Researcher: The target is a bacterial protein containing an Activator of Hsp90 ATPase homologue 1/2-like C-terminal domain: MPSHALRHVVNITGDAAKVHGALTTLEGLKGWTMAEVSGKGGVGSQWTLKYPSGPTFVWEVTAQDDHKVAWKCASGPGDSAGTTVTFDLGKTPHGRVQIAFSHAGWPHQQGNFDKCNALWGMMLHHLRSYVEKGKVAPAYS

The starting binder is an antibody Fv: VH: QVQLVQSGAEVKKPGASVKVSCKAFGYNILFTLIHWVRQAPGQGLEWVGWIFNPSGYTNYAQKFQGRVTMTRDTSISTAYMELSRLRSDDTAVYYCAREVFGDNDFDIWGQGTMVTVSS VL: DIQMTQSPSSVSASVGDRVTIACRASESVYSKLNWYQQRPGKAPQLLIYAASNLQSGVPSRFSGSGSGTDFTLTINSLQPEDFATYYCQQFFSTYLTFGGGTKLEIK

Predicted complex (target, then binder):
């Protein structure tokens, strides 16, 4: 069965450990996702990201090492359940942290694929701002 | 309590533009979409397009490409649709409708704005 | 680009009747189809989402079924307030489309 992925590349000036912490800790996720976040972190745990007046996502952490963070959507709107997210951490030739992001396993590219593509583009900009400038993107209520 | 309130009726001449507003009450629009749907007198519903409120990204029906612009101002919880180069067959009630991101349905509708295009 | 064809275009029925309304897509939309009710002079209201799921607050006499290209809205035990026009709408395509509507008149 064919599956589809949306992809982004983000280059972040800063410490790789700070980028990794932003993706793997409660404080980190609260800093850039704009969601009400709950969960403990670590492989096998779940992050719940609740957007007031918006969707709720439940992400199961499936991989978490120095170079890769991965989540599987346990629950989410539309066709998102069962999809997977990966953050592959590397370096640019100029020494910036590079995240190769994918959200894969979509049954087709119609409907929510485009909306999630737009959402991830925005969210990864907030991630960059959080790491580079300490700017928190607060949850809405 | 949750509602969408649209601007009032407009009368326009062919060739003009119209901008309809859609203000949200009782919820935060940021993680939602606003769709625009029109209905000519005595006719069915026709989807015009949507705007993704977080980023302003838009998707327009092919028929309206180049004539419609959708915008939003999240600080005042308001979405806008502007239709240019109006012609008589653009006469319709224009509705805004909310999609909670990813639900793919229109759960809250505005009251509609009648736009009349006549010479 | 996906055309949605509703039939019949209008129907008259009595209170208490069972009414079915058909919607056919020009290509498979899987279960990505909604039904809306529009009473005269009012904005549409969501009735059924994703082919068969009843929206909160909608009476249980309404039901939806089908997948692929053929869909049905059923009203069991028709009530006077069900006088309205019913629209199907697919959300599979990048471009959303509605059916032409079915006007339900109560005898």
């Amino acid at each position: 069965m064919p599956s589809h992925a949306l992809r982004h590349v983000v280059n972040i000036t800063g410490d790789a450990a700070k980028v990794h912490g932003a993706l793997t800790t409660l404080e980190g996720l609260k800093g850039w996702t704009m969601a009400e976040v709950s969960g403990k972190g670590g492989v096998g745990s779940q992050w719940t990201l609740k957007y007031p007046s918006g969707p709720t996502f439940v992400w199961e952490v499936t991989a978490q090492d120095d170079h890769k963070v991965a989540w599987k959507c346990a629950s989410g709107p539309g066709d998102s359940a069962g999809t997977t997210v990966t953050f592959d951490l590397g370096k640019t030739p100029h020494g910036r942290v590079q995240i190769a992001f994918s959200h894969a396993g979509w049954p087709h590219q119609q409907g929510n694929f485009d909306k999630c593509n737009a959402l991830w583009g925005m969210m990864l900009h907030h991630l960059r701002s959080y790491v580079e400038k300490g700017k928190v993107a607060p949850a809405y209520s | 309590q949750v509602q969408l309130v649209q601007s009032g009726a407009e009368v326009k001449k062919p060739g003009a533009s119209v901008k309809v507003s859609c203000k949200a009450f009782g919820y935060n629009i940021l993680f939602t979409l606003i769709h625009w749907v029109r209905q000519a007198p005595g006719q069915g519903l026709e989807w015009v397009g949507w705007i993704f409120n977080p980023s302003g990204y838009t998707n327009y029906a092919q028929k309206f490409q180049g004539r419609v612009t959708m915008t939003r101002d999240t600080s005042i919880s308001t979405a806008y649709m502007e239709l240019s180069r109006l012609r008589s067959d653009d006469t319709a009630v224009y509705y805004c409708a909310r999609e909670v991101f990813g639900d793919n349905d229109f759960d809250i509708w505005g009251q509609g704005t009648m736009v009349t295009v006549s010479s | 680009d996906i055309q949605m064809t509703q039939s019949p275009s209008s129907v008259s029925a009595s209170v208490g009747d069972r009414v079915t309304i058909a919607c056919r897509a020009s290509e498979s939309v899987y279960s990505k189809l909604n039904w809306y009710q529009q009473r005269p002079g009012k904005a549409p209201q969501l009735l059924i989402y994703a082919a068969s799921n009843l929206q909160s607050g909608v009476p249980s006499r309404f039901s939806g079924s089908g997948s692929g290209t053929d869909f049905t809205l059923t009203i069991n035990s028709l009530q006077p307030e069900d006088f309205a026009t019913y629209y199907c709408q697919q959300f599979f395509s990048t471009y959303l489309t509605f059916g032409g509507g079915t006007k339900l008149e109560i005898k």

How does it sit?

Modeller: Every structure and effect on binding described here is computed, not measured. HC and LC mark the binder's heavy and light chains, each numbered sequentially.

HC Phe31 and HC Phe101 lie against a largely hydrophobic surface around target Leu119. Nearby, target Lys115 forms a salt bridge with HC Glu99. LC Lys32 pairs with target Asp79, while CDR-L3 meets the target loop carrying His108 and Gln110. This design is our first baseline.

Researcher: What does HC G102S do in CDR-H3?

Modeller: It comes out behind in the prediction. The glycine's backbone hydrogen-bonds to target Gly78 and Asn112. A side chain may crowd that approach or alter the loop, but the serine variant has no reliable pose to confirm this.

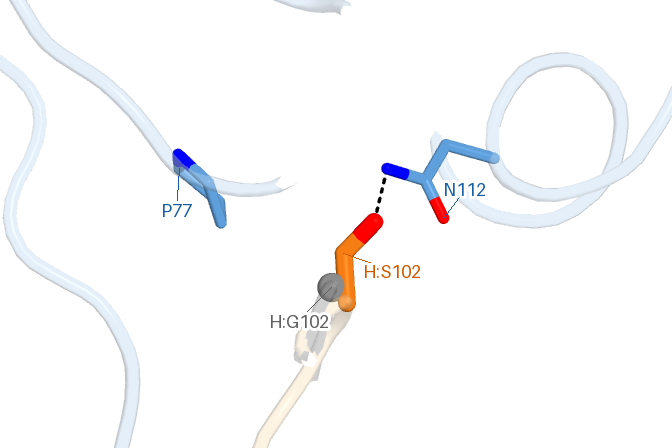
HC G102S, with the old residue in gray, the new one in orange, and target Pro77 and Asn112 in blue. These views use one predicted model apiece and draw its polar contacts as dashes; only those that persist from model to model count as bonds in the text.

Researcher: And HC N28I in CDR-H1, together with HC F101R in CDR-H3?

Modeller: That pair falls far behind. In the baseline, HC Asn28 touches target Tyr140 and bonds through its backbone to Ser53. HC Phe101 nestles among target Pro55, Phe57, Lys115, Cys116 and Leu119. Arginine would bring positive charge to a greasy site beside a lysine, although the new contacts are uncertain and neither change can be blamed alone.

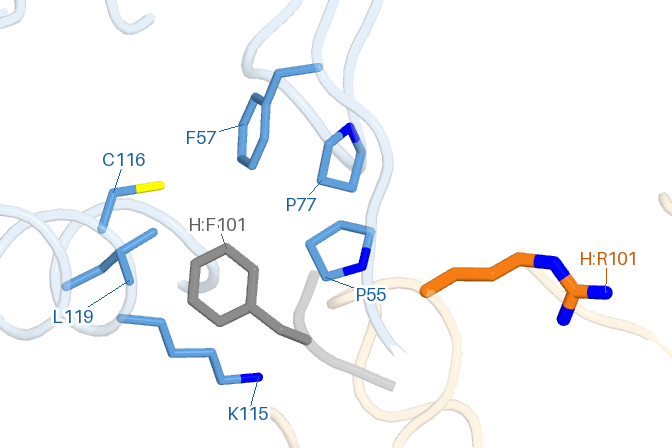
HC F101R, overlaid on the baseline pose, with target Pro55, Phe57, Pro77, Lys115, Cys116 and Leu119.

Researcher: What about HC F52Y in CDR-H2 with HC F101Y?

Modeller: The prediction puts it far behind. HC Phe52 rests on target Ala118 and Leu119, so both original rings meet nonpolar groups. The added hydroxyls may lack room or hydrogen-bond partners, an inference with no dependable pose to support it.

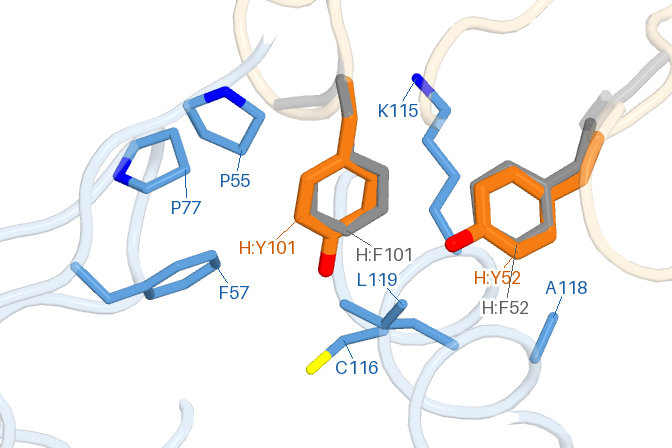
HC F52Y and HC F101Y near target Pro55, Phe57, Lys115, Ala118 and Leu119.

Researcher: How does HC F31Y fare in CDR-H1?

Modeller: It also comes out far behind. The phenylalanine is surrounded by target Met34, Tyr51, Leu119, Met122 and Tyr140. Where the tyrosine would settle is unclear, but burying its hydroxyl there could be costly.

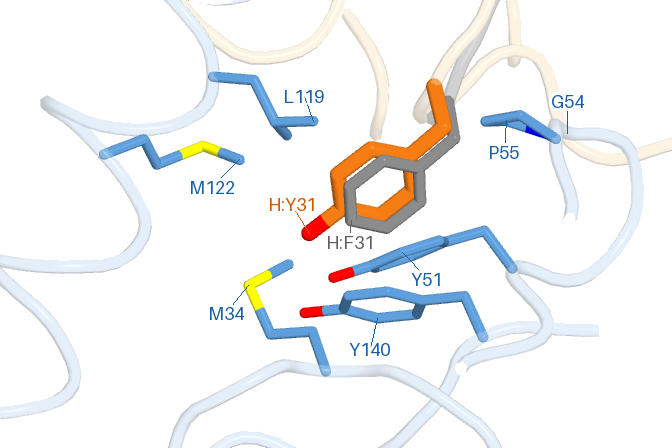
HC F31Y among target Met34, Tyr51, Leu119, Met122 and Tyr140.

Researcher: And HC F31V at the same position?

Modeller: Valine leaves the design far behind in the prediction. It is hydrophobic, but probably too short to span the surface the ring covers. Its own contacts cannot be assigned with confidence.

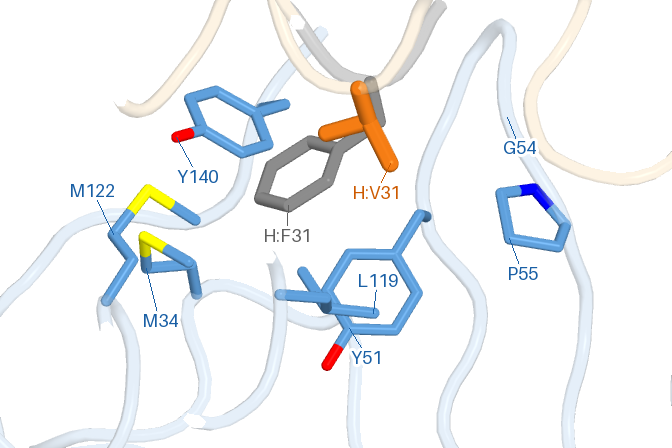
HC F31V with target Met34, Tyr51, Pro55, Leu119, Met122 and Tyr140.

Researcher: What happens with HC N104P in CDR-H3?

Modeller: This variant comes out ahead and becomes the baseline. The asparagine's hydrogen bonds to target Asn112 and Lys115 disappear, and proline makes no lasting contact. Contacts also drop between HC Asn28 and target Tyr140, and between LC Lys32 and target His108. However, the HC Gly102 backbone gains a bond to target Lys115. Proline restricts the backbone, so it may hold the loop in a useful shape.

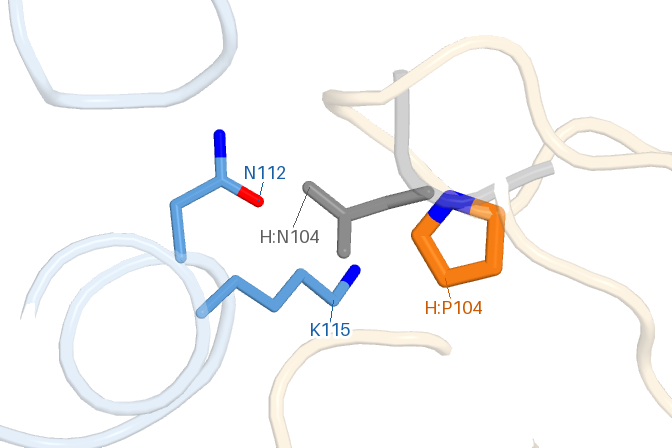
HC N104P beside target Asn112 and Lys115.

Researcher: How about HC F31L with HC F101W?

Modeller: Together they land far behind. In this baseline, HC Phe31 reaches target Met123 in place of Tyr140, and HC Phe101 meets target Pro77 in place of Phe57. Leucine may underfill the first site and tryptophan may strain the second, but no trustworthy pose emerges and their effects are not separated.

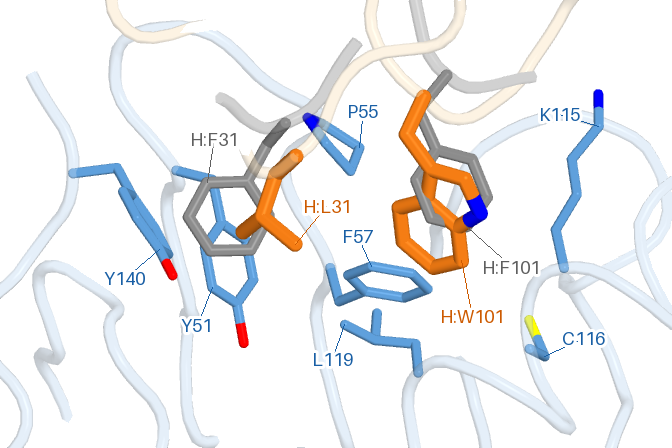
HC F31L and HC F101W with target Tyr51, Pro55, Phe57, Lys115, Leu119 and Tyr140.

Researcher: What does LC F92T do in CDR-L3?

Modeller: It comes out behind in the prediction. Phenylalanine lies against target His108 and Gln110, whereas threonine only grazes His108. LC Thr94 also loses its backbone bond to target Gln110, and HC Phe31 loses target Met123. The broad ring may help seat the neighbouring contacts.

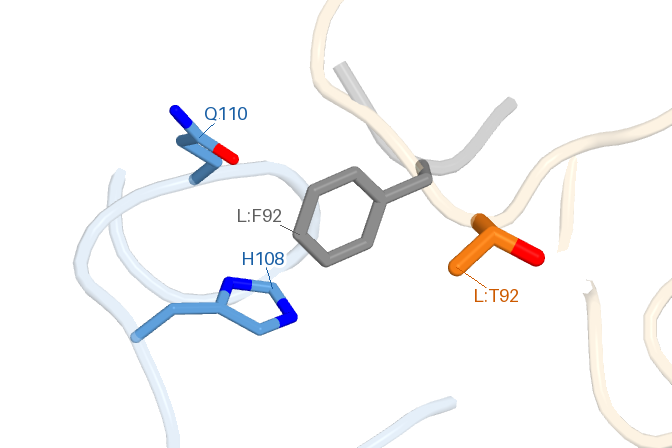
LC F92T beside target His108 and Gln110.

Researcher: And HC F52G with HC P54A, both in CDR-H2?

Modeller: The result is about level, so the baseline stays. Glycine gives up the ring's contacts with target Ala118 and Leu119, while alanine keeps proline's contact with target Met122. HC Ser55 now meets target Ala118 and HC Asn28 regains target Tyr140, which may compensate.

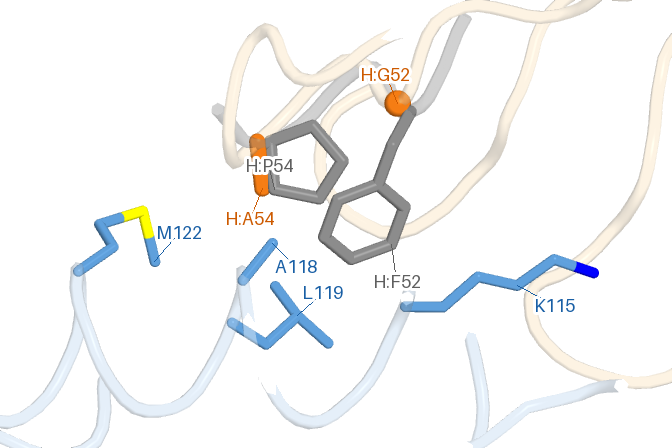
HC F52G and HC P54A with target Lys115, Ala118, Leu119 and Met122.

Researcher: What about HC E99Q with HC F101W, both in CDR-H3?

Modeller: That variant trails far behind in the prediction. Neutral glutamine cannot keep the salt bridge to target Lys115, and tryptophan adds bulk beside the same lysine. Either could matter, and the pose is too uncertain to say which.

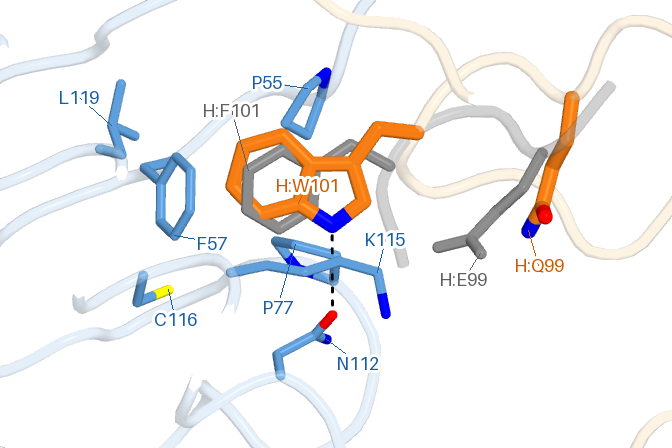
HC E99Q and HC F101W near target Pro55, Phe57, Asn112, Lys115 and Leu119.

Researcher: And HC S55K in CDR-H2 with HC F101W?

Modeller: It comes out far behind. The lysine leans on target Ala118 and Met122, which serine only brushes. Tryptophan occupies roughly the phenylalanine's site and hydrogen-bonds to target Asn112, while HC Phe31 trades target Met123 for Tyr140. Yet HC Trp50 loses target Lys115, and the salt bridge from LC Lys32 to target Asp79 breaks. Fitting the larger residues may unsettle the wider interface.

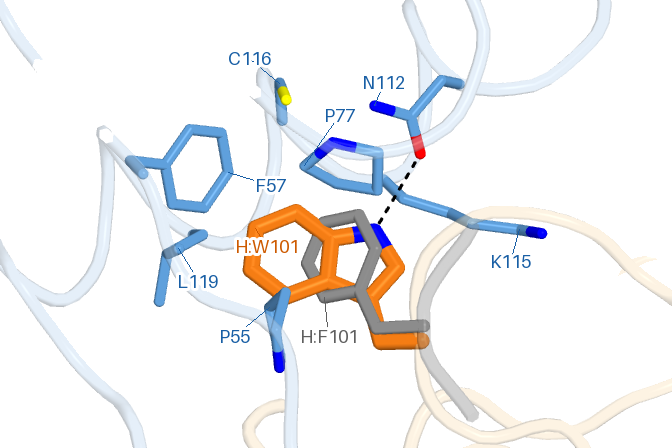
HC F101W among target Pro55, Phe57, Pro77, Asn112, Lys115, Cys116 and Leu119.

Researcher: How does HC F31V fare on the current baseline?

Modeller: The prediction places it behind. Valine touches target Tyr51, Pro55 and Tyr140, with a backbone bond to Tyr140, but lacks the ring's reach to Met34, Leu119, Met122 and Met123. HC Asn28 also loses a bond to the backbone of target Ser141. The new contacts apparently do not replace that hydrophobic coverage.

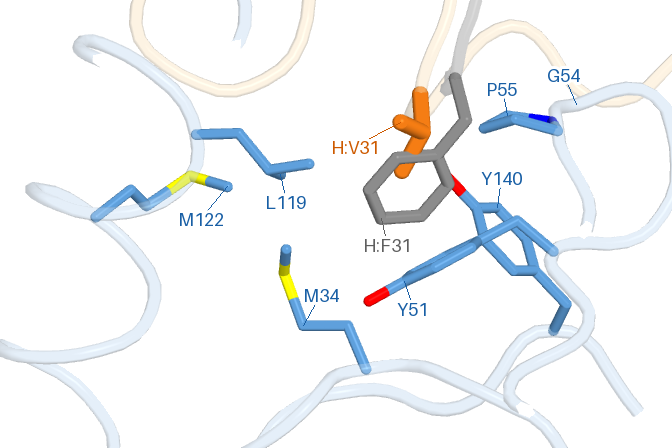
HC F31V alongside target Met34, Tyr51, Pro55, Leu119, Met122 and Tyr140.

Researcher: What about HC P54A alone?

Modeller: It comes out ahead and joins HC N104P in the baseline. Both proline and alanine touch target Met122, and HC Phe52 loses target Ala118, so the contacts do not explain the gain. The earlier level result suggests that HC F52G offsets this benefit.

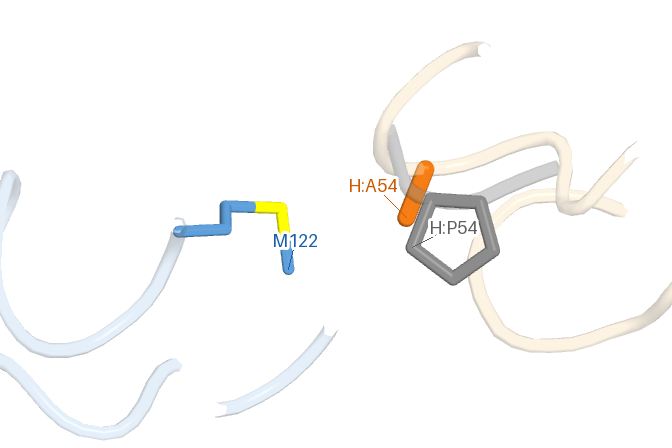
HC P54A beside target Met122.

Researcher: And HC P104N with LC T94N in CDR-L3?

Modeller: This pair moves ahead in the prediction, and both changes are kept. Where proline only skims target Lys115, the restored HC Asn104 hydrogen-bonds to it and to target Asn112. The HC Gly102 backbone switches from target Lys115 to Asn112, and HC Phe101 from target Pro77 to Phe57.

LC Asn94 keeps threonine's backbone bond to target Gln110, replaces the side-chain bond with packing, and adds a hydrogen bond to the backbone of target Gly111. That extra reach may help, but neither change is isolated on this baseline.

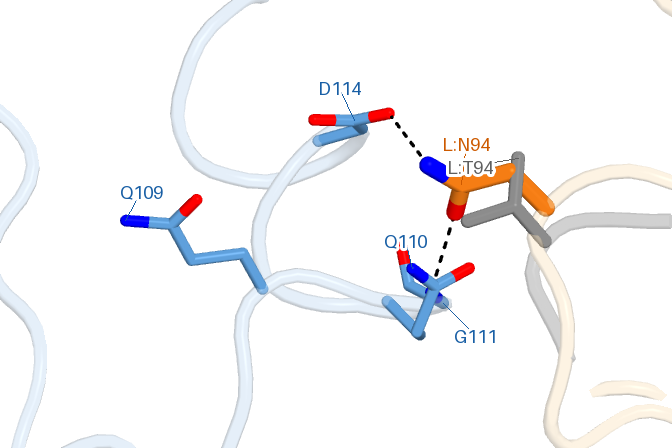
LC T94N with target Gln109, Gln110, Gly111 and Asp114.

Researcher: Which design is best overall?

Modeller: That latest variant, with this sequence: VH: QVQLVQSGAEVKKPGASVKVSCKAFGYNILFTLIHWVRQAPGQGLEWVGWIFNASGYTNYAQKFQGRVTMTRDTSISTAYMELSRLRSDDTAVYYCAREVFGDNDFDIWGQGTMVTVSS VL: DIQMTQSPSSVSASVGDRVTIACRASESVYSKLNWYQQRPGKAPQLLIYAASNLQSGVPSRFSGSGSGTDFTLTINSLQPEDFATYYCQQFFSNYLTFGGGTKLEIK

It comes out far ahead of the start in the prediction, with a confidently modelled interface. Only HC P54A and LC T94N distinguish it from the start.

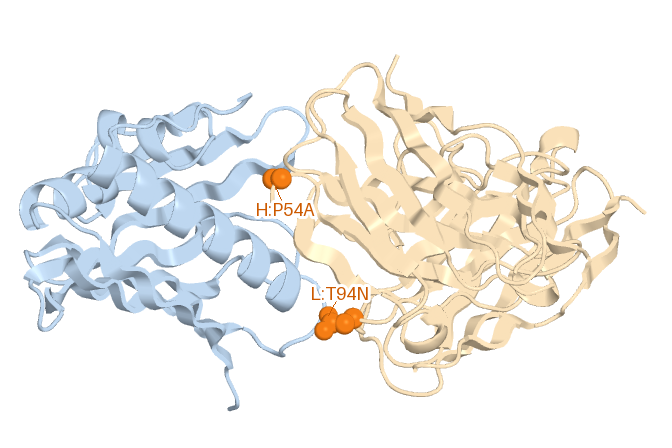
The final complex, with the target in pale blue, the binder in pale orange and the side chains that differ from the start as orange spheres.

Researcher: What does this target want from a binder?

Modeller: The predictions favor phenylalanine at HC positions 31 and 101, covering the hydrophobic surface around target Leu119, and at LC position 92, against target His108 and Gln110. The favored design keeps opposite charges paired, HC Glu99 with target Lys115 and LC Lys32 with target Asp79. It has a small alanine at HC position 54, glycine at HC 102, and hydrogen-bonding asparagines at LC 94 and HC 104, although proline also suits the latter in an earlier setting.

They argue against shrinking HC Phe31 or giving it a hydroxyl, against serine at HC 102, and against threonine at LC 92. Added charge, polarity or bulk at HC 101 also looks best avoided, though all that evidence comes from paired changes.